The target is a ketosteroid isomerase-related protein from Geodermatophilaceae.

Target sequence: MTCTARPGPREIWLAYDEASNRGDHDAAAAFVAPDLAVLVNGVPALSSVAEDRAVQTELIRCYPDYARSFVGALEDGDSAAIEWRMHGTPAPGVDLPPLDVPGCSVVRCRDGRIVEARLYHPTGALDRVADRALGRD

Starting minibinder sequence: SKEELENVFKYADFFLNVLKKFLKAAKKNNYSEETFDSKIDIAAKVLIAQAKDKELLKKILDKQKKEFKKLYKELLQ

A model of the two together, with the target as the first chain:
């Protein structure tokens, strides 16, 4: 009898989130697919781990005290819905409002990595950060 | 110059508030030393990159980091 505890999508997301919260993007990359697909409010936003890293890097640059808090999760098979809240104070000279964003990520995992993340959150500062990171007007 | 010093002071004051926030969060959420060190080092790097006098700010932030890392160890010993 084999009893191997494989991490579920909630545990994978929490590991990703912990690494991201401490700004260790190399560690965080271990928990996402290289061709990670990210949607925001139903619209495709990112299509690679490189783009995800760029957005995370810009987020911390704009909000040096950035943190995302876990609120709760529902898990089913290889998918989870994760409720979270982002907080941050803009650095001096950064023309962005304080970051205070509730949200939810529906993630799907394969082989211990997030392959798709569908984010739902109010539009605002987070979208502006993503646009800056990816060179979009 | 006065403008350069005011710029440095603004960033140093911001970083002090970041350190206080992270220390409070470390107590509440039982941060590992690795997590605490990484968060403050990255915040410092980001702020130094934006300052007009990077060398002066780095010296100030290094002193603040040393003090708060000492407080972290005392808090979570």
């Amino acid at each position: 009898m084999t009893c191997t505890a494989r991490p579920g999508p909630r545990e994978i997301w929490l590991a990703y989130d912990e690494a991201s919260n401490r700004g260790d993007h190399d560690a965080a990359a271990a928990f996402v697919a290289p061709d990670l697909a990210v949607l925001v409010n139903g619209v495709p936003a990112l299509s690679s781990v490189a783009e995800d890293r760029a957005v995370q890097t810009e987020l911390i640059r704009c909000y040096p005290d950035y943190a995302r808090s876990f609120v709760g999760a529902l898990e089913d098979g290889d998918s989870a819905a994760i409720e979270w809240r982002m907080h941050g104070t803009p650095a001096p000279g950064v023309d962005l409002p304080p970051l205070d964003v509730p949200g939810c990520s529906v993630v799907r995992c394969r082989d211990g990595r997030i392959v798709e993340a569908r984010l739902y959150h109010p539009t605002g500062a987070l979208d502006r950060v993503a646009d800056r990171a990816l060179g979009r007007d | 110059s006065k403008e350069e010093l005011e710029n440095v002071f603004k960033y140093a004051d911001f970083f002090l508030n970041v350190l206080k926030k992270f220390l409070k969060a470390a107590k509440k959420n039982n941060y590992s030393e690795e997590t605490f060190d990484s968060k403050i080092d990255i915040a410092a790097k980001v702020l130094i990159a934006q300052a007009k006098d990077k060398e002066l700010l780095k010296k100030i932030l290094d002193k603040q980091k040393k003090e708060f890392k000492k407080l972290y160890k005392e808090l979570l010993q």

All structures and binding effects described here were predicted by computation, and none is an experimental observation.

## Mutant 1: L47E

L47E ranked far lower than the starting design, which served as the first template. Leu47, on the binder's second helix, had rested against the target's Pro64, and with glutamate there the complex could not be modelled reliably. A proline ring offers a carboxylate nothing to pair with, so the charge was probably costly to bury.

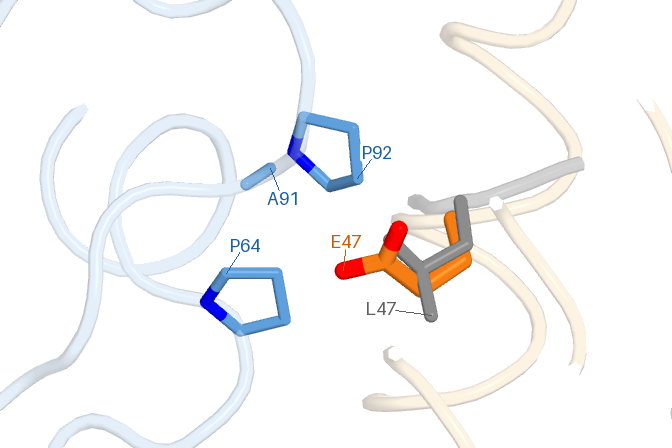
L47E overlaid on the template's pose near target Pro64, Ala91 and Pro92, with the old side chain gray, the new one orange and target residues blue. Here and below, any dashes link polar atoms that lie close in one sampled model; the discussion ignores those that don't recur across predictions.

## Mutant 2: Y11D

With Y11D, predicted affinity fell sharply. Tyr11, on the binder's first helix, had lain against target Pro92 and hydrogen-bonded to its backbone; the mutant had no dependable docking arrangement. Aspartate is too short to replace that ring, and this template apparently could not spare the contact.

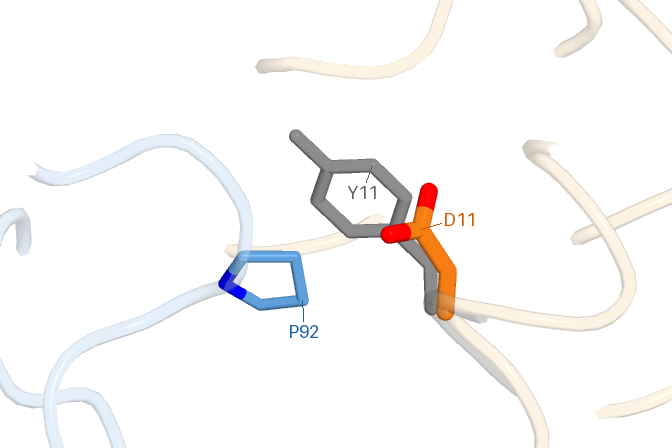
Y11D beside target Pro92.

## Mutant 3: F14Y

F14Y improved predicted binding and became the template. On the first helix, Phe14 had nestled among the target's Pro64, Thr89, Pro90, Ala91 and Pro92. Tyrosine kept all of that packing and added hydrogen bonds to target Asp65 and the backbone of Thr89. The site seemed to suit an aromatic ring with a polar tip, covering the prolines while reaching the polar groups beside them.

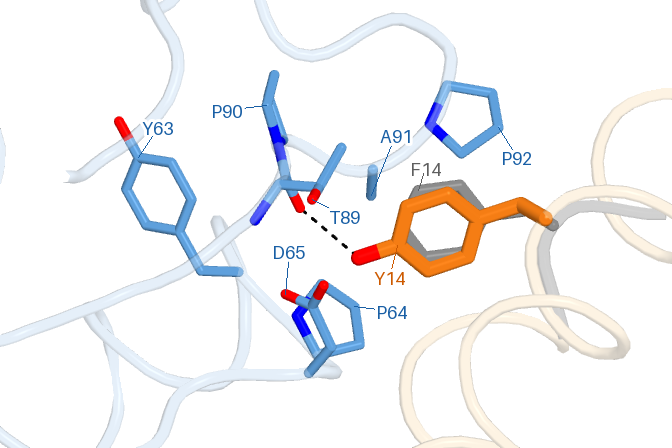
F14Y among target Pro64, Asp65 and Thr89 through Pro92.

## Mutant 4: A25L/Y31W

Predicted affinity rose greatly with A25L/Y31W, and both mutations were carried forward. Neither Ala25, on the first helix, nor Tyr31, in the loop after it, had touched the target consistently. Leu25 now grazed target Ala67 and His87, and Trp31 brushed target Asn21.

Elsewhere, binder Tyr14 gained a hydrogen bond to the target's Asp65 backbone, and binder Lys21 gained one to His87. Binder Lys39 lost its contacts with target Arg22 and Tyr66, while binder Glu34 came close to the similarly charged target Asp24. The larger side chains may have helped by reseating the binder, though their separate contributions could not be read from this pair.

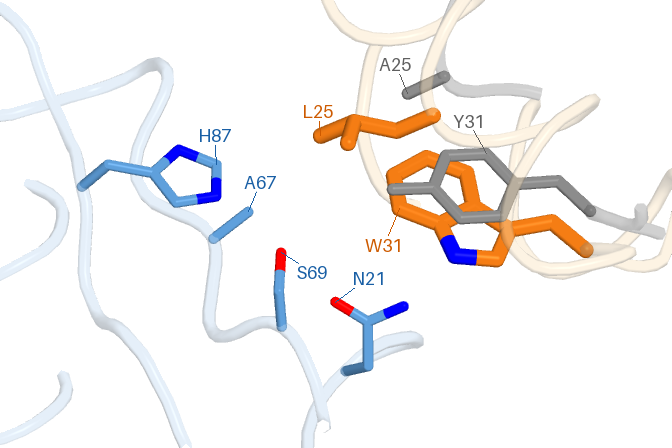
A25L/Y31W with target Asn21, Ala67, Ser69 and His87.

## Mutant 5: V46K/L47Y

V46K/L47Y ranked well below the template. On the second helix, Val46 had leaned against target Ile60 and Arg61, and Leu47 against Pro64; the mutant could not be placed with any certainty. A lysine near an arginine, or a bulky ring in the leucine's space, could each have been responsible.

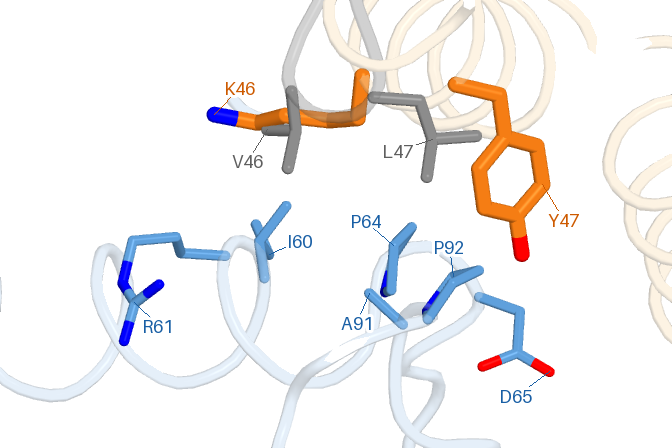
V46K/L47Y near target Ile60, Arg61, Pro64 and Pro92.

## Mutant 6: W31L

W31L greatly reduced predicted binding. The loop's light contact with target Asn21 disappeared, and binder Thr35 and Ser38 lost their packing and backbone hydrogen bond, respectively, at target Arg22. Binder Lys39 regained a hydrogen bond to the target's Tyr66 backbone, and Glu34 drew away from target Asp24, but the net loss remained. Trp31 thus mattered more than its own contact suggested, perhaps because its broad ring positioned the start of the second helix.

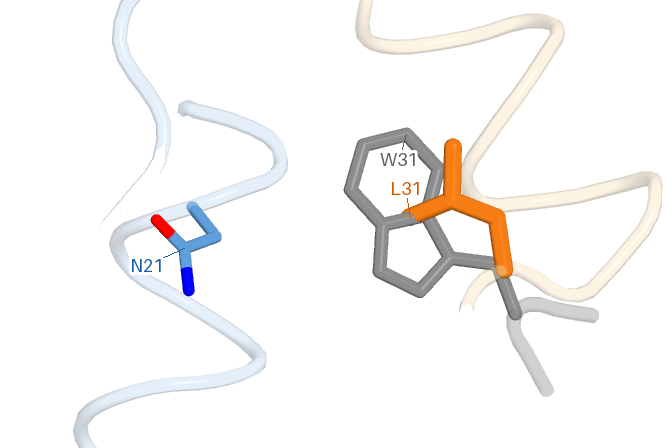
W31L beside target Asn21.

## Mutant 7: V18N/Q50K

For V18N/Q50K, predicted affinity dropped steeply, and no trustworthy complex emerged. Binder Val18 had sat against target Asp65, and binder Gln50 had hydrogen-bonded to the backbone of target Arg61. Asparagine is less hydrophobic than valine, and lysine would put a positive charge near the arginine, but the two effects could not be separated.

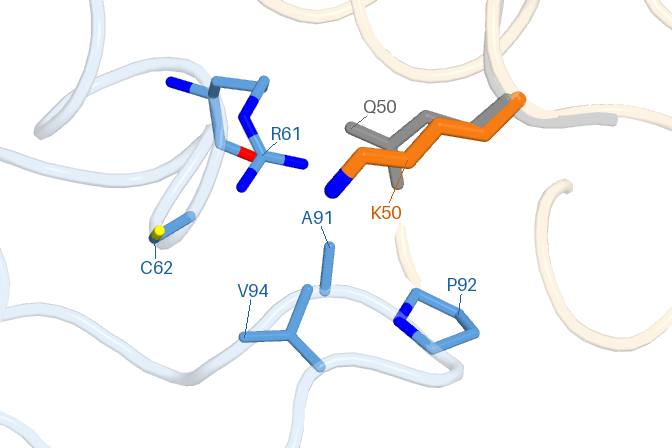
Q50K overlaid on the template's pose near target Arg61, Cys62, Pro92 and Val94.

## Mutant 8: L47Y

On its own, L47Y ranked far lower than the template. Tyrosine kept the leucine's contact with target Pro64 and reached Pro92 as well. However, binder Tyr11 lost its hydrogen bond to Pro92, and binder Tyr14 lost both its contact with Pro64 and its bond to the Asp65 backbone. The bigger ring probably crowded its neighbors. Taken with the glutamate result, this suggested that position 47 needed a nonpolar side chain of moderate size.

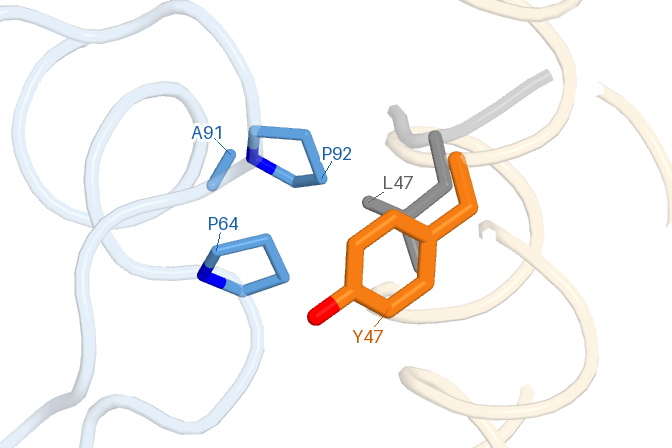
L47Y near target Pro64, Ala91 and Pro92.

## Mutant 9: Y11D

Made on the current template, Y11D left predicted binding essentially unchanged. Aspartate gave up the tyrosine's hydrogen bond and only skimmed target Pro92, while binder Lys39 picked up a bond to the target's Tyr66 backbone. The same mutation had been very damaging in the starting design, so the mutations adopted since had presumably made Tyr11 dispensable. Tyrosine was nevertheless retained.

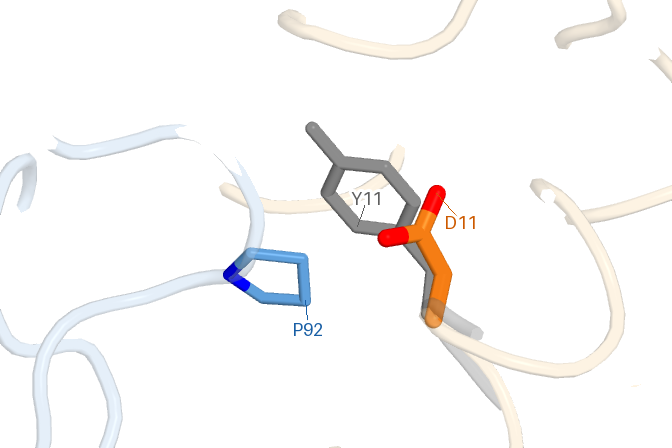
Y11D next to target Pro92.

## Mutant 10: V18K

V18K brought a large fall in predicted affinity. Like valine, the lysine lay against target Asp65, and it also extended to Thr89, but it formed no salt bridge. Binder Lys21 lost a hydrogen bond to target His87, and binder Ser38 lost its bond to target Arg22. Binder Lys21 already paired with Asp65, so another long, positive side chain may simply have disturbed the fit where a compact nonpolar one had served.

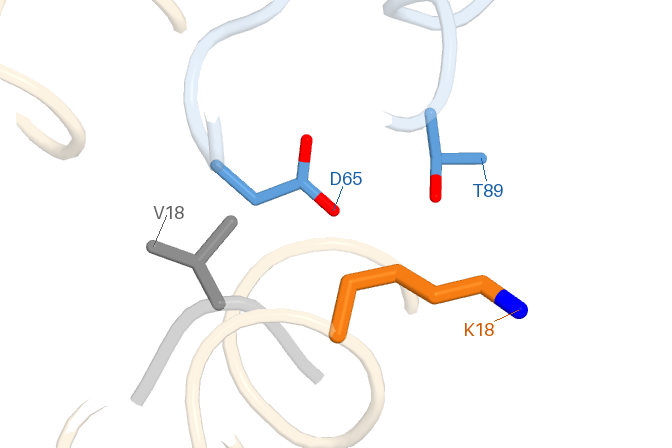
V18K with target Asp65 and Thr89.

## Mutant 11: A43D/L47E

Predicted binding was much reduced by A43D/L47E, and the binder's position became uncertain. Ala43 and Leu47, a turn apart on the second helix, had both covered target Pro64. The mutant put carboxylates against that nonpolar ring and near the acidic Asp65. Since L47E alone had been so damaging earlier, the aspartate's share was unknown.

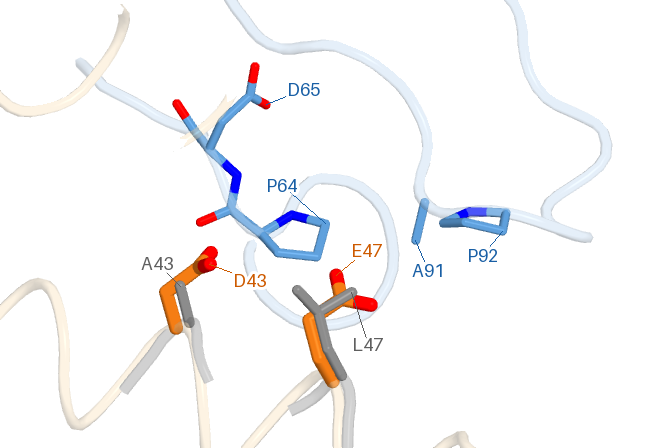
A43D/L47E overlaid on the template's pose near target Pro64, Asp65, Ala91 and Pro92.

## Mutant 12: V8A/L25Q

V8A/L25Q ranked lower than the template. Binder position 8 made no lasting contact with the target as either valine or alanine. Gln25 kept the leucine's glancing contacts with target Ala67 and His87 and added Ser69. These contacts did not explain the decline; either mutation might have removed nonpolar bulk that steadied the binder.

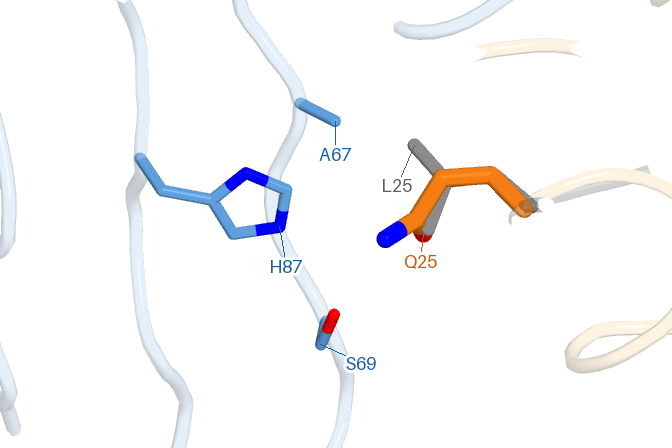
L25Q near target Ala67, Ser69 and His87.

## Mutant 13: Y14L/A43I

With Y14L/A43I, predicted affinity fell a long way, and the model settled on no reliable complex. Leucine at binder position 14 could neither make the tyrosine's hydrogen bonds to target Asp65 and Thr89 nor offer a flat ring to the prolines. Isoleucine at 43 also added branched bulk where alanine had met target Pro64, so either mutation could have contributed.

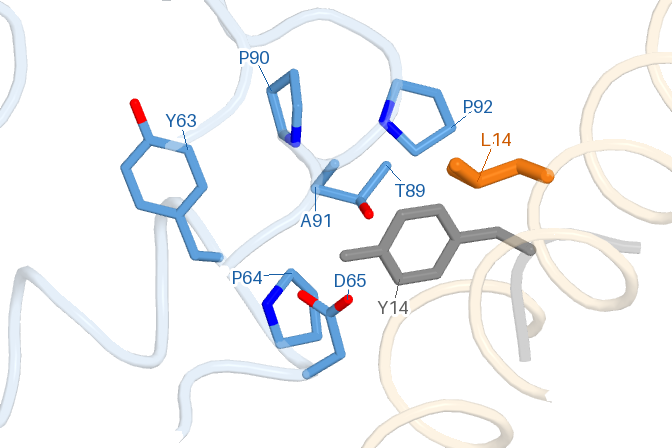
Y14L among target Pro64, Asp65 and Thr89 through Pro92.

## Mutant 14: E34Q

E34Q made no appreciable difference to predicted binding and was not kept. Glu34, early in the second helix, had formed a salt bridge with target Arg22 while lying near target Asp24. Glutamine only brushed Arg22. Removing the charge took away an attraction and a repulsion together, and they may have roughly cancelled.

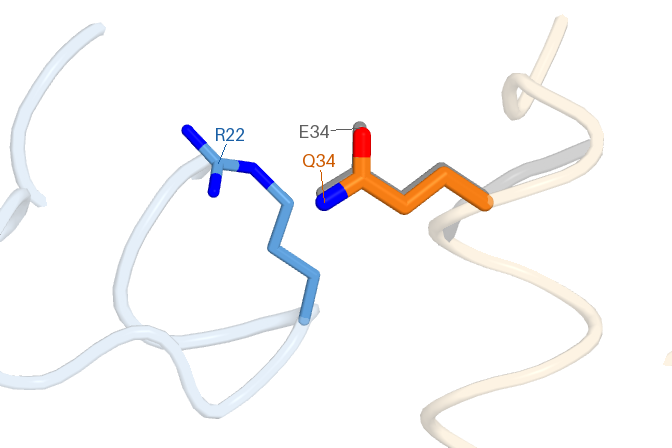
E34Q beside target Arg22.

## Mutant 15: F9I/A43S

F9I/A43S ranked about level with the template, which stayed in place. Binder position 9 had no persistent target contact before or after. Ser43 preserved the alanine's contact with target Pro64 and added a hydrogen bond to its backbone. A small hydroxyl appeared to fit here, although its new bond may only have repaid the cost of shedding water.

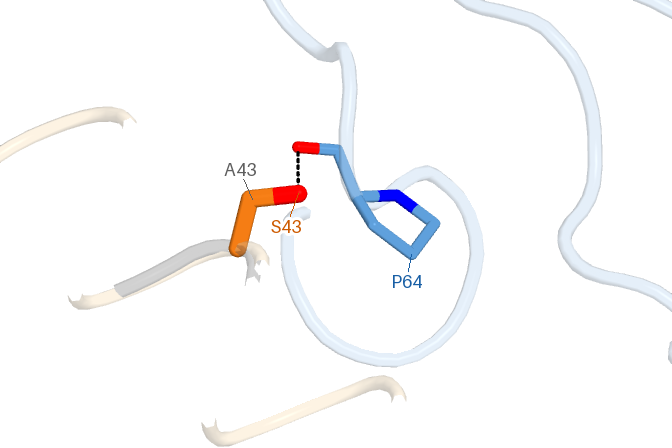
A43S beside target Pro64.

## Mutant 16: Y14Q/F22L

Y14Q/F22L sharply reduced predicted binding, leaving no convincing bound arrangement. Both mutations removed rings from the first helix: Tyr14 had bridged the target's Pro64 and Pro92 loops, and Phe22 had lain against target Asp65. Glutamine can hydrogen-bond but lacks tyrosine's broad face. The result was consistent with a need for an aromatic residue at 14, although F22L may have shared the blame.

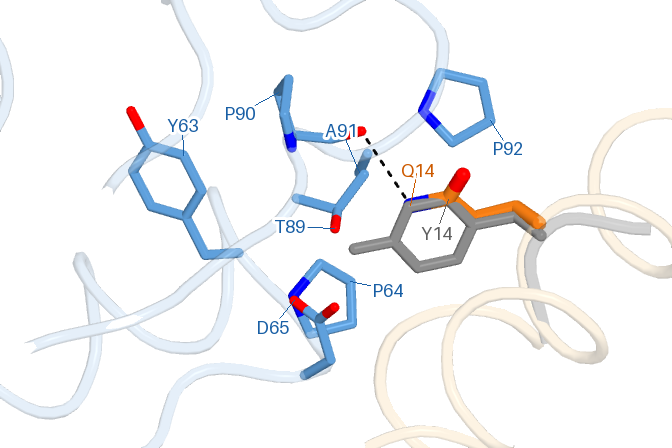
Y14Q among target Pro64, Asp65 and Thr89 through Pro92.

## Mutant 17: K21I

Predicted affinity fell heavily with K21I, and the binder could no longer be docked with confidence. Lys21, on the first helix, had lain along target Asp65, formed a salt bridge with it, and hydrogen-bonded to its backbone and to both the backbone and side chain of target His87. Isoleucine has neither the charge nor the donors for this, and probably left those polar groups covered but unpartnered.

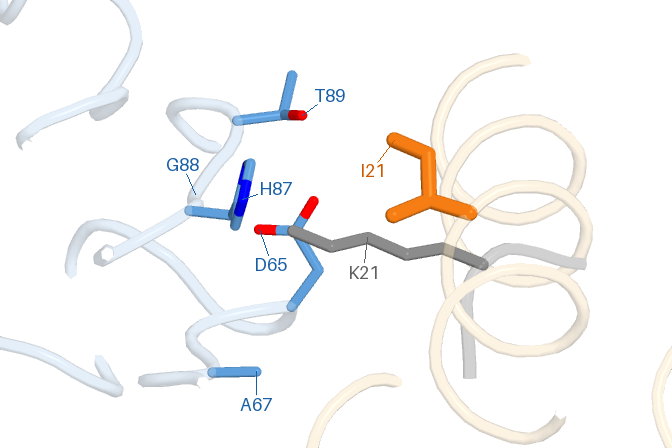
K21I near target Asp65, Ala67, His87 and Thr89.

## What the target wants from a binder

The best design overall was mutant 4, carrying F14Y/A25L/Y31W. It ranked far higher than the starting design, and its interface was predicted with confidence.

Final sequence: SKEELENVFKYADYFLNVLKKFLKLAKKNNWSEETFDSKIDIAAKVLIAQAKDKELLKKILDKQKKEFKKLYKELLQ

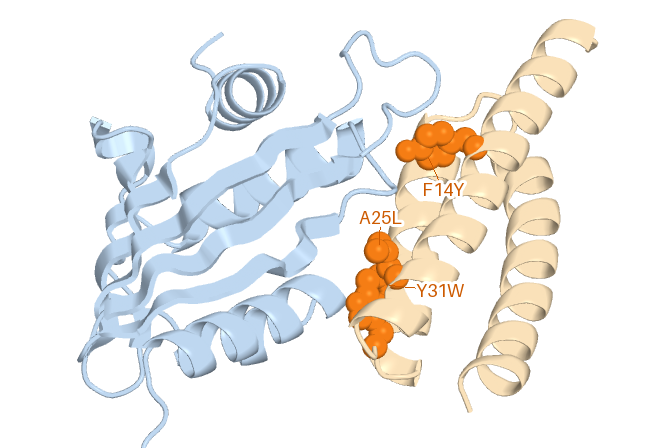
The final complex, with the target pale blue, the binder pale orange and the side chains that differ from the start as orange spheres.

The predictions favored a binder that enclosed the target's Pro64 and Asp65 while reaching the loop from Thr89 to Pro92. On the first helix, that meant tyrosine at 14, for aromatic packing and hydrogen bonds, a compact nonpolar residue at 18, and lysine at 21 to engage target Asp65 and His87. On the second helix, they favored a moderately sized hydrophobe such as leucine at 47 and a small residue, alanine or serine, at 43. Tryptophan at 31 seemed to support the contacts around target Asn21 and Arg22. Phe22, Leu25, Val46 and Gln50 of the binder looked worth keeping, though they were only changed in pairs.

There was more freedom at binder position 34, and at 11 once the rest of the interface had improved. The models argued against an acid or a bulky ring at 47, lysine at 18, leucine at 31 and a hydrophobe in place of Lys21. Extra contacts at a mutated position were no guarantee of better predicted binding when they came at the expense of existing ones.